# Editing a minibinder against a MaoC/PaaZ domain

A lone tryptophan sits among the strand residues of this binding site, with an arginine nearby. The site belongs to a MaoC/PaaZ C-terminal domain-containing protein from Actinomycetes, and the binder was a 73-residue miniprotein. Every structure and outcome here came from computer prediction, with nothing measured at the bench.

Target sequence: MSNEATKPLSAAEAVVGLTSPVYTVGPITRTDIVKYAGAGGDFNPIHHDEAWAVSIGLPSIFSMGLFQGGLSSRLASDWIGLKNLTSFGTRFRSQVWPGEVLKIQGELTEVESGPEGTAVKAKITVTNEDGTDVKIQAWATGVLPR

Starting binder: MHDIEITARREGDGVSVEIKVDGEVFRHSALISSPLYDPSFELFAERIADKYGFNPDEFTNNLAVVLDAVSGN

The binder's first strand ran alongside the target's, with backbone hydrogen bonds from binder I4, I6, A8 and R10 to target F92, T90, F88 and T86, respectively. Binder E5 lay against the tryptophan, W139, and both D3 and E5 formed salt bridges with target R91. The binder's second helix covered a neighboring surface that included target G40, M64, G65, L66 and F88.

Each trial edited the running best, initially the starting design, and was compared with it. All edits were in the binder.

## Trial 1: D3E, E5L and R9K

With D3E, E5L and R9K, the binder was predicted to bind much more weakly. At the binder's N-terminal end, E3 kept the salt bridge to target R91, and K9 still touched target S87. L5 stayed against target R91 and W139 but had no charge to pair with the arginine. That lost bridge was the visible change, though any of the edits could have contributed.

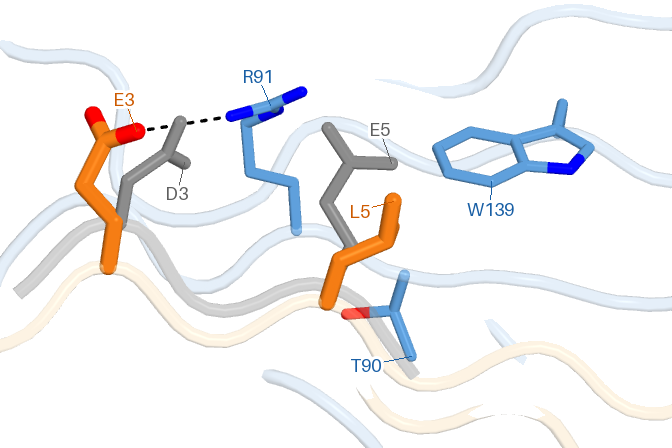
E5L and D3E near target T90, R91 and W139, with old side chains in gray, new ones in orange and target residues in blue. Throughout, dashed lines are the polar contacts of just the one model drawn; only those that persist from model to model count as bonds in the text.

## Trial 2: N55Q

N55Q left predicted binding about the same. Binder N55, in a loop, had only grazed target D42 and N44, while the longer glutamine rested against N44. Binder D57 also gained contact with target G41. The salt bridge from binder E5 to target R91 disappeared, suggesting that it was not essential. The edit was not kept.

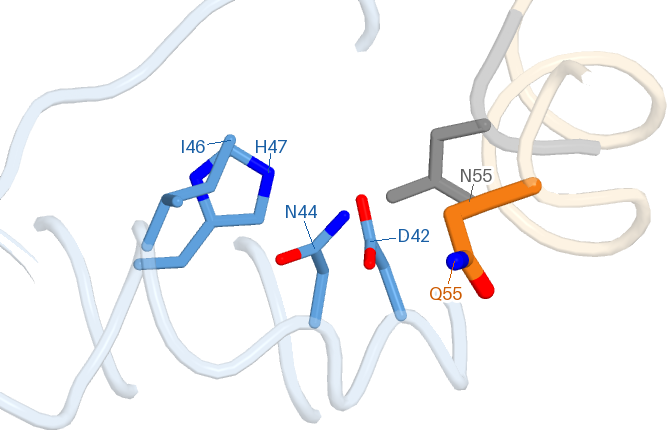
N55Q near target D42, N44, I46 and H47.

## Trial 3: R9H, R10N and G72S

The combination of R9H, R10N and G72S was predicted to bind more weakly. In the binder's strand, H9 still met target S87 and N10 kept the backbone hydrogen bond to target T86. Near the C-terminus, S72 made fuller contact with target L82 than glycine had. These contacts did not explain the decline.

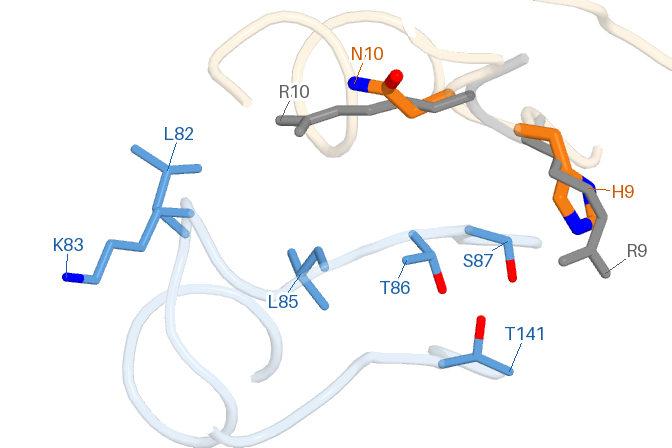
R10N and R9H near target L85, T86, S87 and T141.

## Trial 4: A8K, R9I and N61R

Predicted binding was much weaker with A8K, R9I and N61R, and the variant could not be placed reliably on the target. Binder A8 had paired with target F88 and R9 had touched S87, while helix residue N61 had hydrogen-bonded to the backbone of target G40. Long, charged side chains may have fitted poorly at 8 or 61, but no dependable structure showed this.

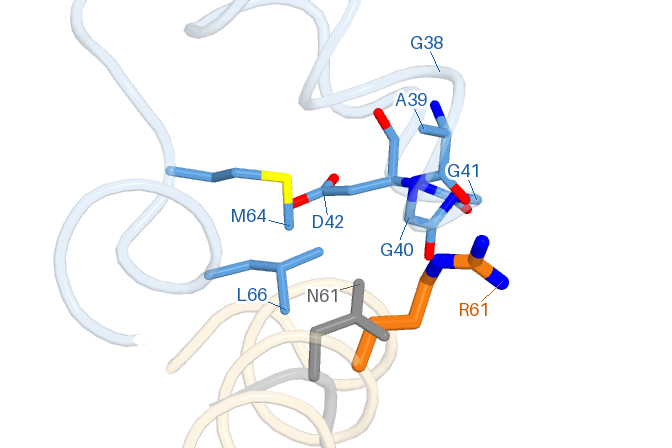
N61R near target G40, D42, M64 and L66, with the variant laid onto the earlier design's pose.

## Trial 5: E58L

E58L alone was predicted to bind more weakly. In the binder's second helix, E58 had hydrogen-bonded to target H47 and the backbone of G65, while sitting close to the like charge of D42. Leucine removed that charge clash and kept contact with target M64, but could make neither hydrogen bond. The polar contacts appeared to be worth more than the repulsion cost.

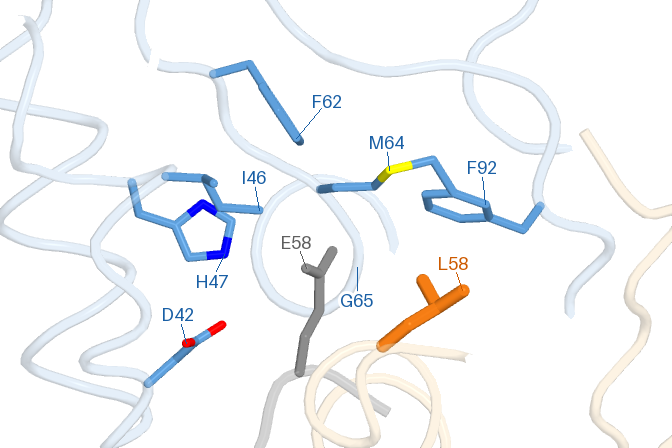
E58L near target D42, H47, M64 and G65.

## Trial 6: R10Y

A binder carrying only R10Y was predicted to bind much more weakly. Its backbone hydrogen bond to target T86 survived, and the only contact lost was a distant one, between binder M1 and target S94. Arginine's charge or flexibility may have mattered, but the contacts left the large drop unexplained.

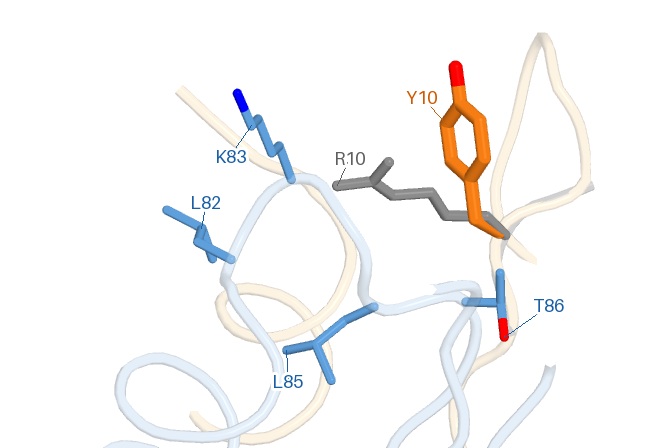
R10Y near target L82, K83, L85 and T86.

## Trial 7: N62H

Predicted binding held roughly steady with N62H. Binder N62, in the second helix, had touched target G65 and F92 and hydrogen-bonded to the backbone of L66. Histidine stayed against G65 and bonded to target T90 instead, while both it and binder I6 lost touch with F92. One polar partner seemed able to replace another. The running best retained N62.

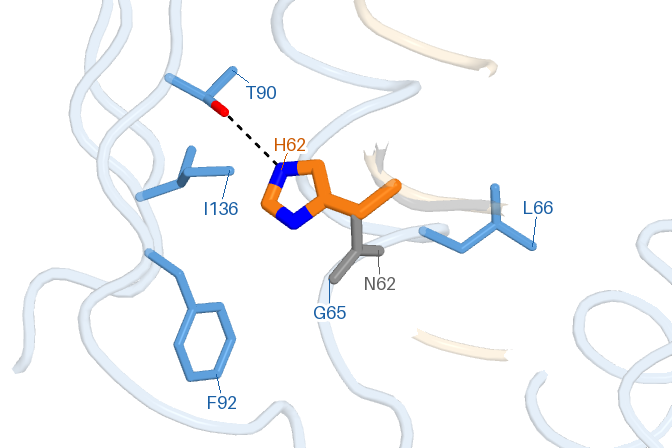
N62H near target G65, L66, T90 and F92.

## Trial 8: I6Y, A8W and N61Y

Together, I6Y, A8W and N61Y were predicted to bind much more weakly. Binder Y6 and W8 kept their backbone pairing, but Y6 leaned on target T90 instead of F92, and W8 spread across target T86, S87 and F88. Y61 lost the hydrogen bond to target G40 and the contact with M64. The whole binder shifted, suggesting that the added rings did not fit the original arrangement.

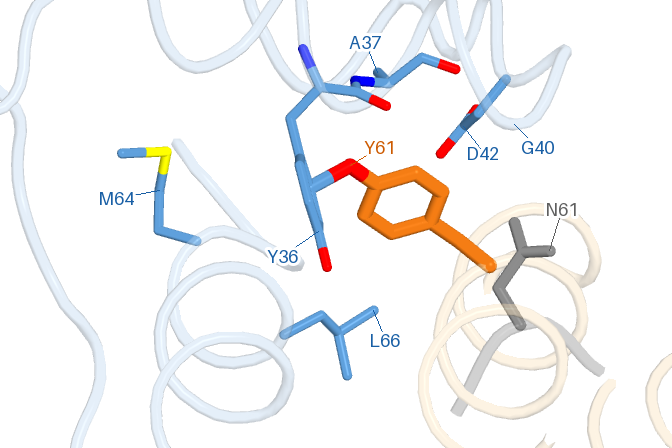
N61Y near target G40, D42, M64 and L66.

## Trial 9: R10D, D57Y and V66M

R10D, D57Y and V66M gave a design predicted to bind much more weakly, with no trustworthy placement. Previously, binder R10 had paired with target T86, D57 had brushed G41 and D42, and V66 had rested on F88. Reversing the charge at 10 was a plausible problem given trial 6, though the larger helix residues could also have interfered.

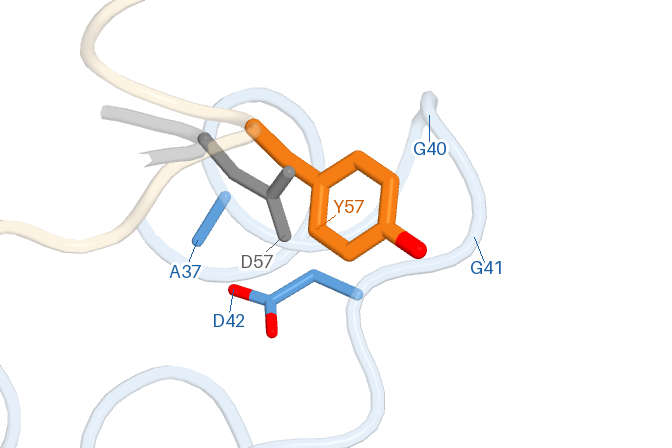
D57Y near target A37, G40, G41 and D42.

## Trial 10: A8E, R9K and E58D

Much weaker binding was predicted for A8E, R9K and E58D, and the binder's position became uncertain. A8E put a charge where the binder's strand paired with target F88, and R9K altered the residue against S87. Aspartate at 58 may have been too short to reach target H47 and G65 as glutamate had. These possibilities could not be separated.

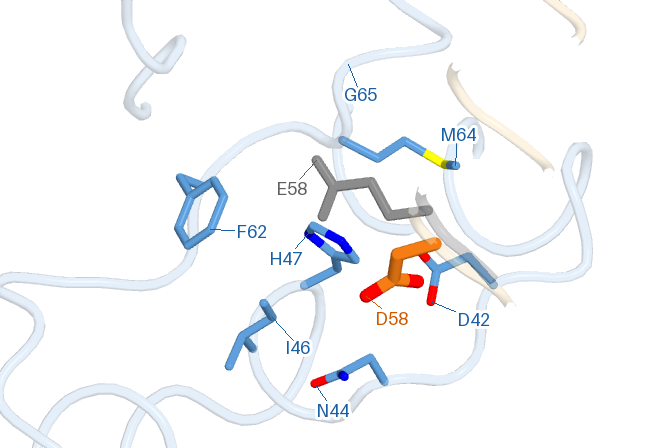
E58D near target D42, H47, M64 and G65, with the variant laid onto the earlier design's pose.

## Trial 11: R10Y, N62F and N73V

The variant with R10Y, N62F and N73V was predicted to bind much more weakly and had no reliable bound structure. Phenylalanine at 62 lacked the polar group that had reached target L66, and terminal N73 had only skimmed target L82. Because R10Y had caused a large decline by itself, the result said little about the other edits.

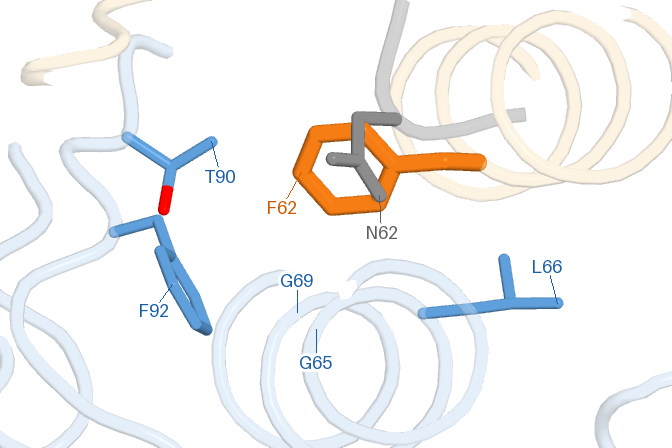
N62F near target G65, L66, T90 and F92.

## Trial 12: D57K

D57K was predicted to bind more tightly. Binder D57, in the second helix, had hardly reached target G41 and D42, whereas lysine lay against both. Replacing a negative charge beside D42 with a longer, positive side chain probably improved both fit and electrostatics, although no salt bridge was seen. This variant became the running best.

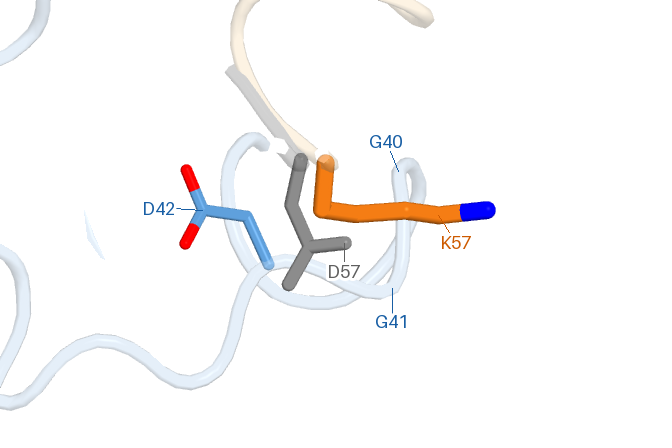
D57K near target G40, G41 and D42.

## Trial 13: N73H

N73H made little difference to predicted binding. In the running best, the binder's terminal asparagine touched target K83, while histidine only brushed L82. Binder M1 also lost contact with target Q95. These contacts at the chain ends seemed to count for little, and the edit was set aside.

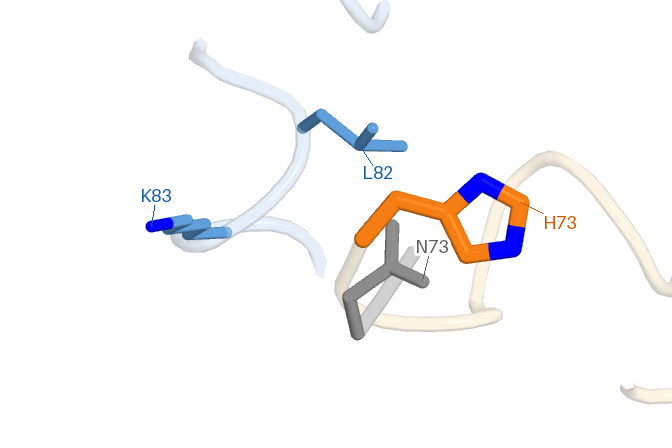
N73H near target L82 and K83.

## Trial 14: I4F, E5K and V70A

With I4F, E5K and V70A, predicted binding became much weaker. Binder F4 touched target F92 but lost the backbone hydrogen bond to it, and I6 lost its F92 contact. K5 stayed on target W139 but left R91, perhaps repelled by its positive charge. In the helix, alanine at 70 only grazed target L85 and F88, where valine had sat against S87 and F88. Any of these losses could have mattered.

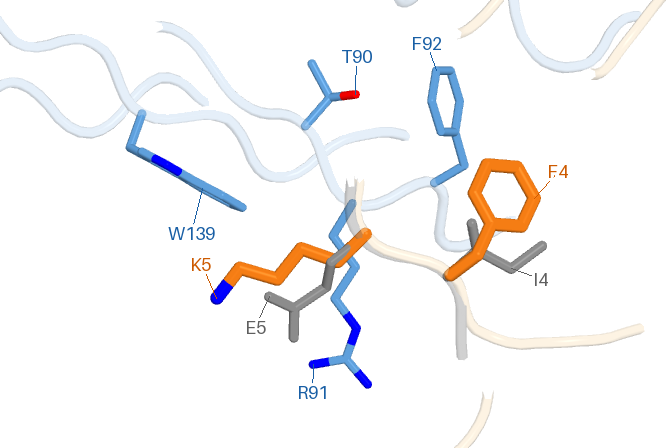
E5K and I4F near target T90, R91, F92 and W139.

## Trial 15: A8I, V70K and G72M

A8I, V70K and G72M together were predicted to bind much more weakly. Binder I8 kept its backbone bond to target F88, but K70 left S87 and F88 for S73, and M72 made only glancing contacts with target L85, T86 and S87. The binder shifted, losing the K57 contact with target G41 and a hydrogen bond from N55 to target D42. Extra bulk or charge near F88 may have displaced it.

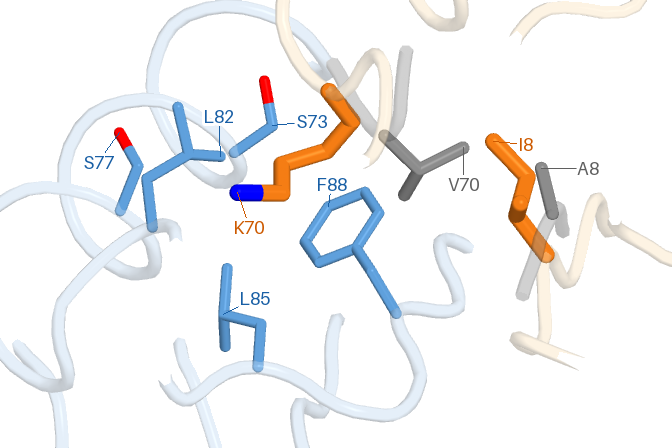
V70K and A8I near target S73, L85 and F88, with the old binder laid onto the new pose.

## Trial 16: L43E, N55F and G72H

The design with L43E, N55F and G72H was predicted to bind more tightly. Binder F55 gave up asparagine's hydrogen bond to target D42 and lay across D42, F43 and N44. H72 settled against target L82, which glycine had scarcely reached, and binder E58 regained its hydrogen bond to target H47. Position 43, in the binder's first helix, had no consistent target contact before or after.

Broader coverage by the rings was a plausible explanation, but no edit was tested alone. All three were carried into the running best.

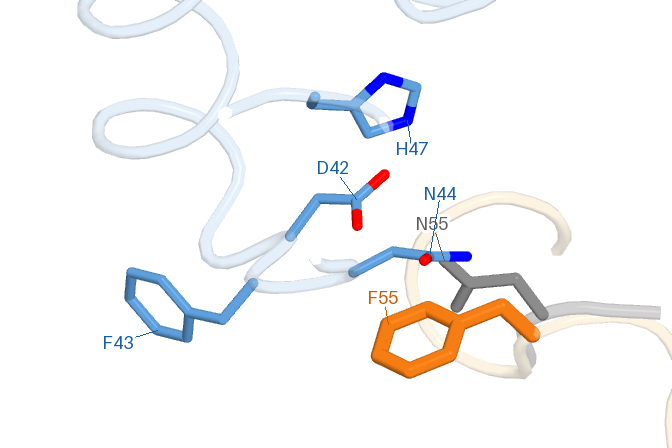
N55F near target D42, F43, N44 and H47.

## Trial 17: Y37F

Y37F left predicted binding essentially unchanged. Neither side chain at this binder loop position made lasting contact with the target, so removing the hydroxyl probably altered little at the interface. The running best kept its tyrosine.

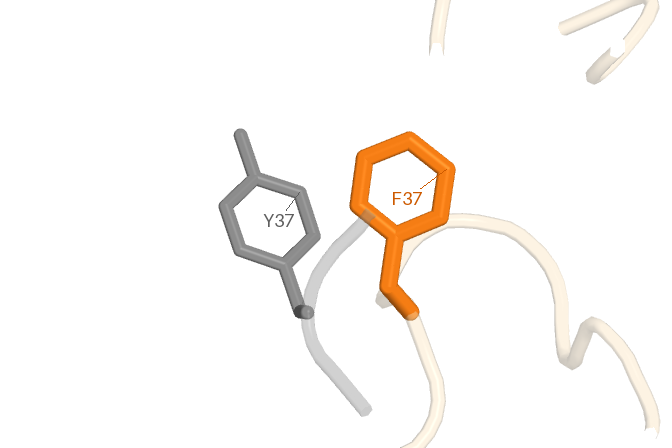
Y37F, with no target residue close enough to be drawn.

## Trial 18: A8Q, R9K and A69L

For A8Q, R9K and A69L, the prediction was much weaker binding. Binder Q8 kept its backbone bond to target F88, and K9 stayed against S87. In the helix, L69 reached target S73 and L85 as well as F88, which alanine had already touched. Crowding near F88 was possible, but the contacts showed no clear cause.

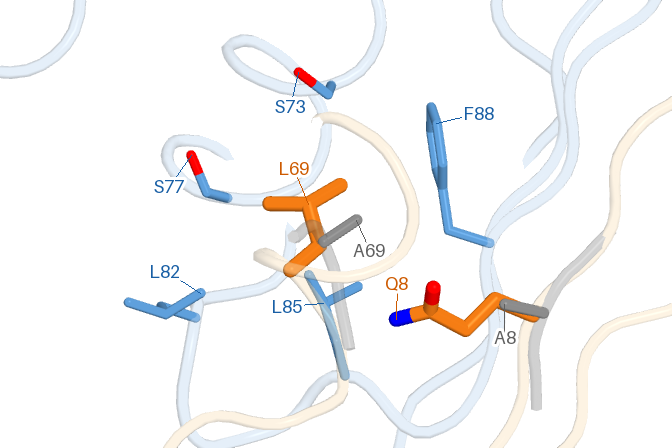
A69L and A8Q near target S73, L85 and F88.

## The final design

The best design overall came from trial 16 and carried L43E, N55F, D57K and G72H. It was predicted to bind much more tightly than the start, with a confidently modelled interface.

Final binder: MHDIEITARREGDGVSVEIKVDGEVFRHSALISSPLYDPSFEEFAERIADKYGFFPKEFTNNLAVVLDAVSHN

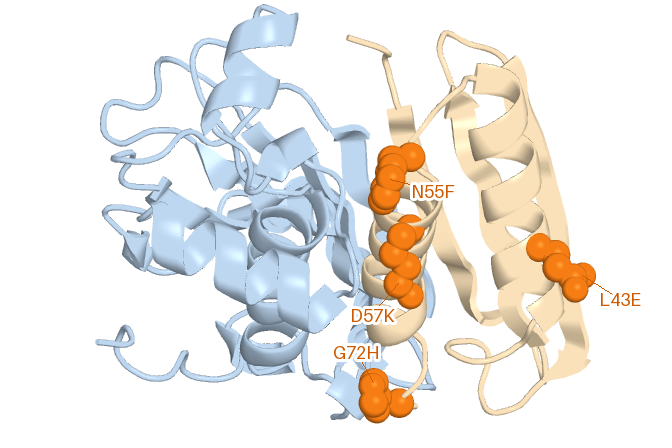
The final complex, with the target in pale blue, the binder in pale orange and side chains that differ from the start as orange spheres.

## What this target wants from a binder

The predictions favored an intact strand pairing, from binder positions 4, 6, 8 and 10 to target F92, T90, F88 and T86, with an acidic residue at 3 beside target R91. Backbone bonds alone were not enough: every variant replacing R10 fared worse, including tyrosine by itself. The same held for changes to A8 and R9, although those always came with other edits.

Along the helix, the favored designs kept compact, nonpolar V65, V66, A69 and V70 against target L66, G69, S87 and F88. They also kept polar side chains where hydrogen bonds were available: E58 for target H47, N61 for G40 and N62 for the L66 backbone, with histidine tolerated at 62. The predictions argued against leucine at 58 and, less conclusively, against bulk or charge at 8, 61, 69 and 70.

The clearest room for improvement lay around target D42. There the predictions favored lysine over aspartate at binder position 57 and, as part of a combined change, an aromatic ring at 55, accompanied by histidine at 72 against target L82.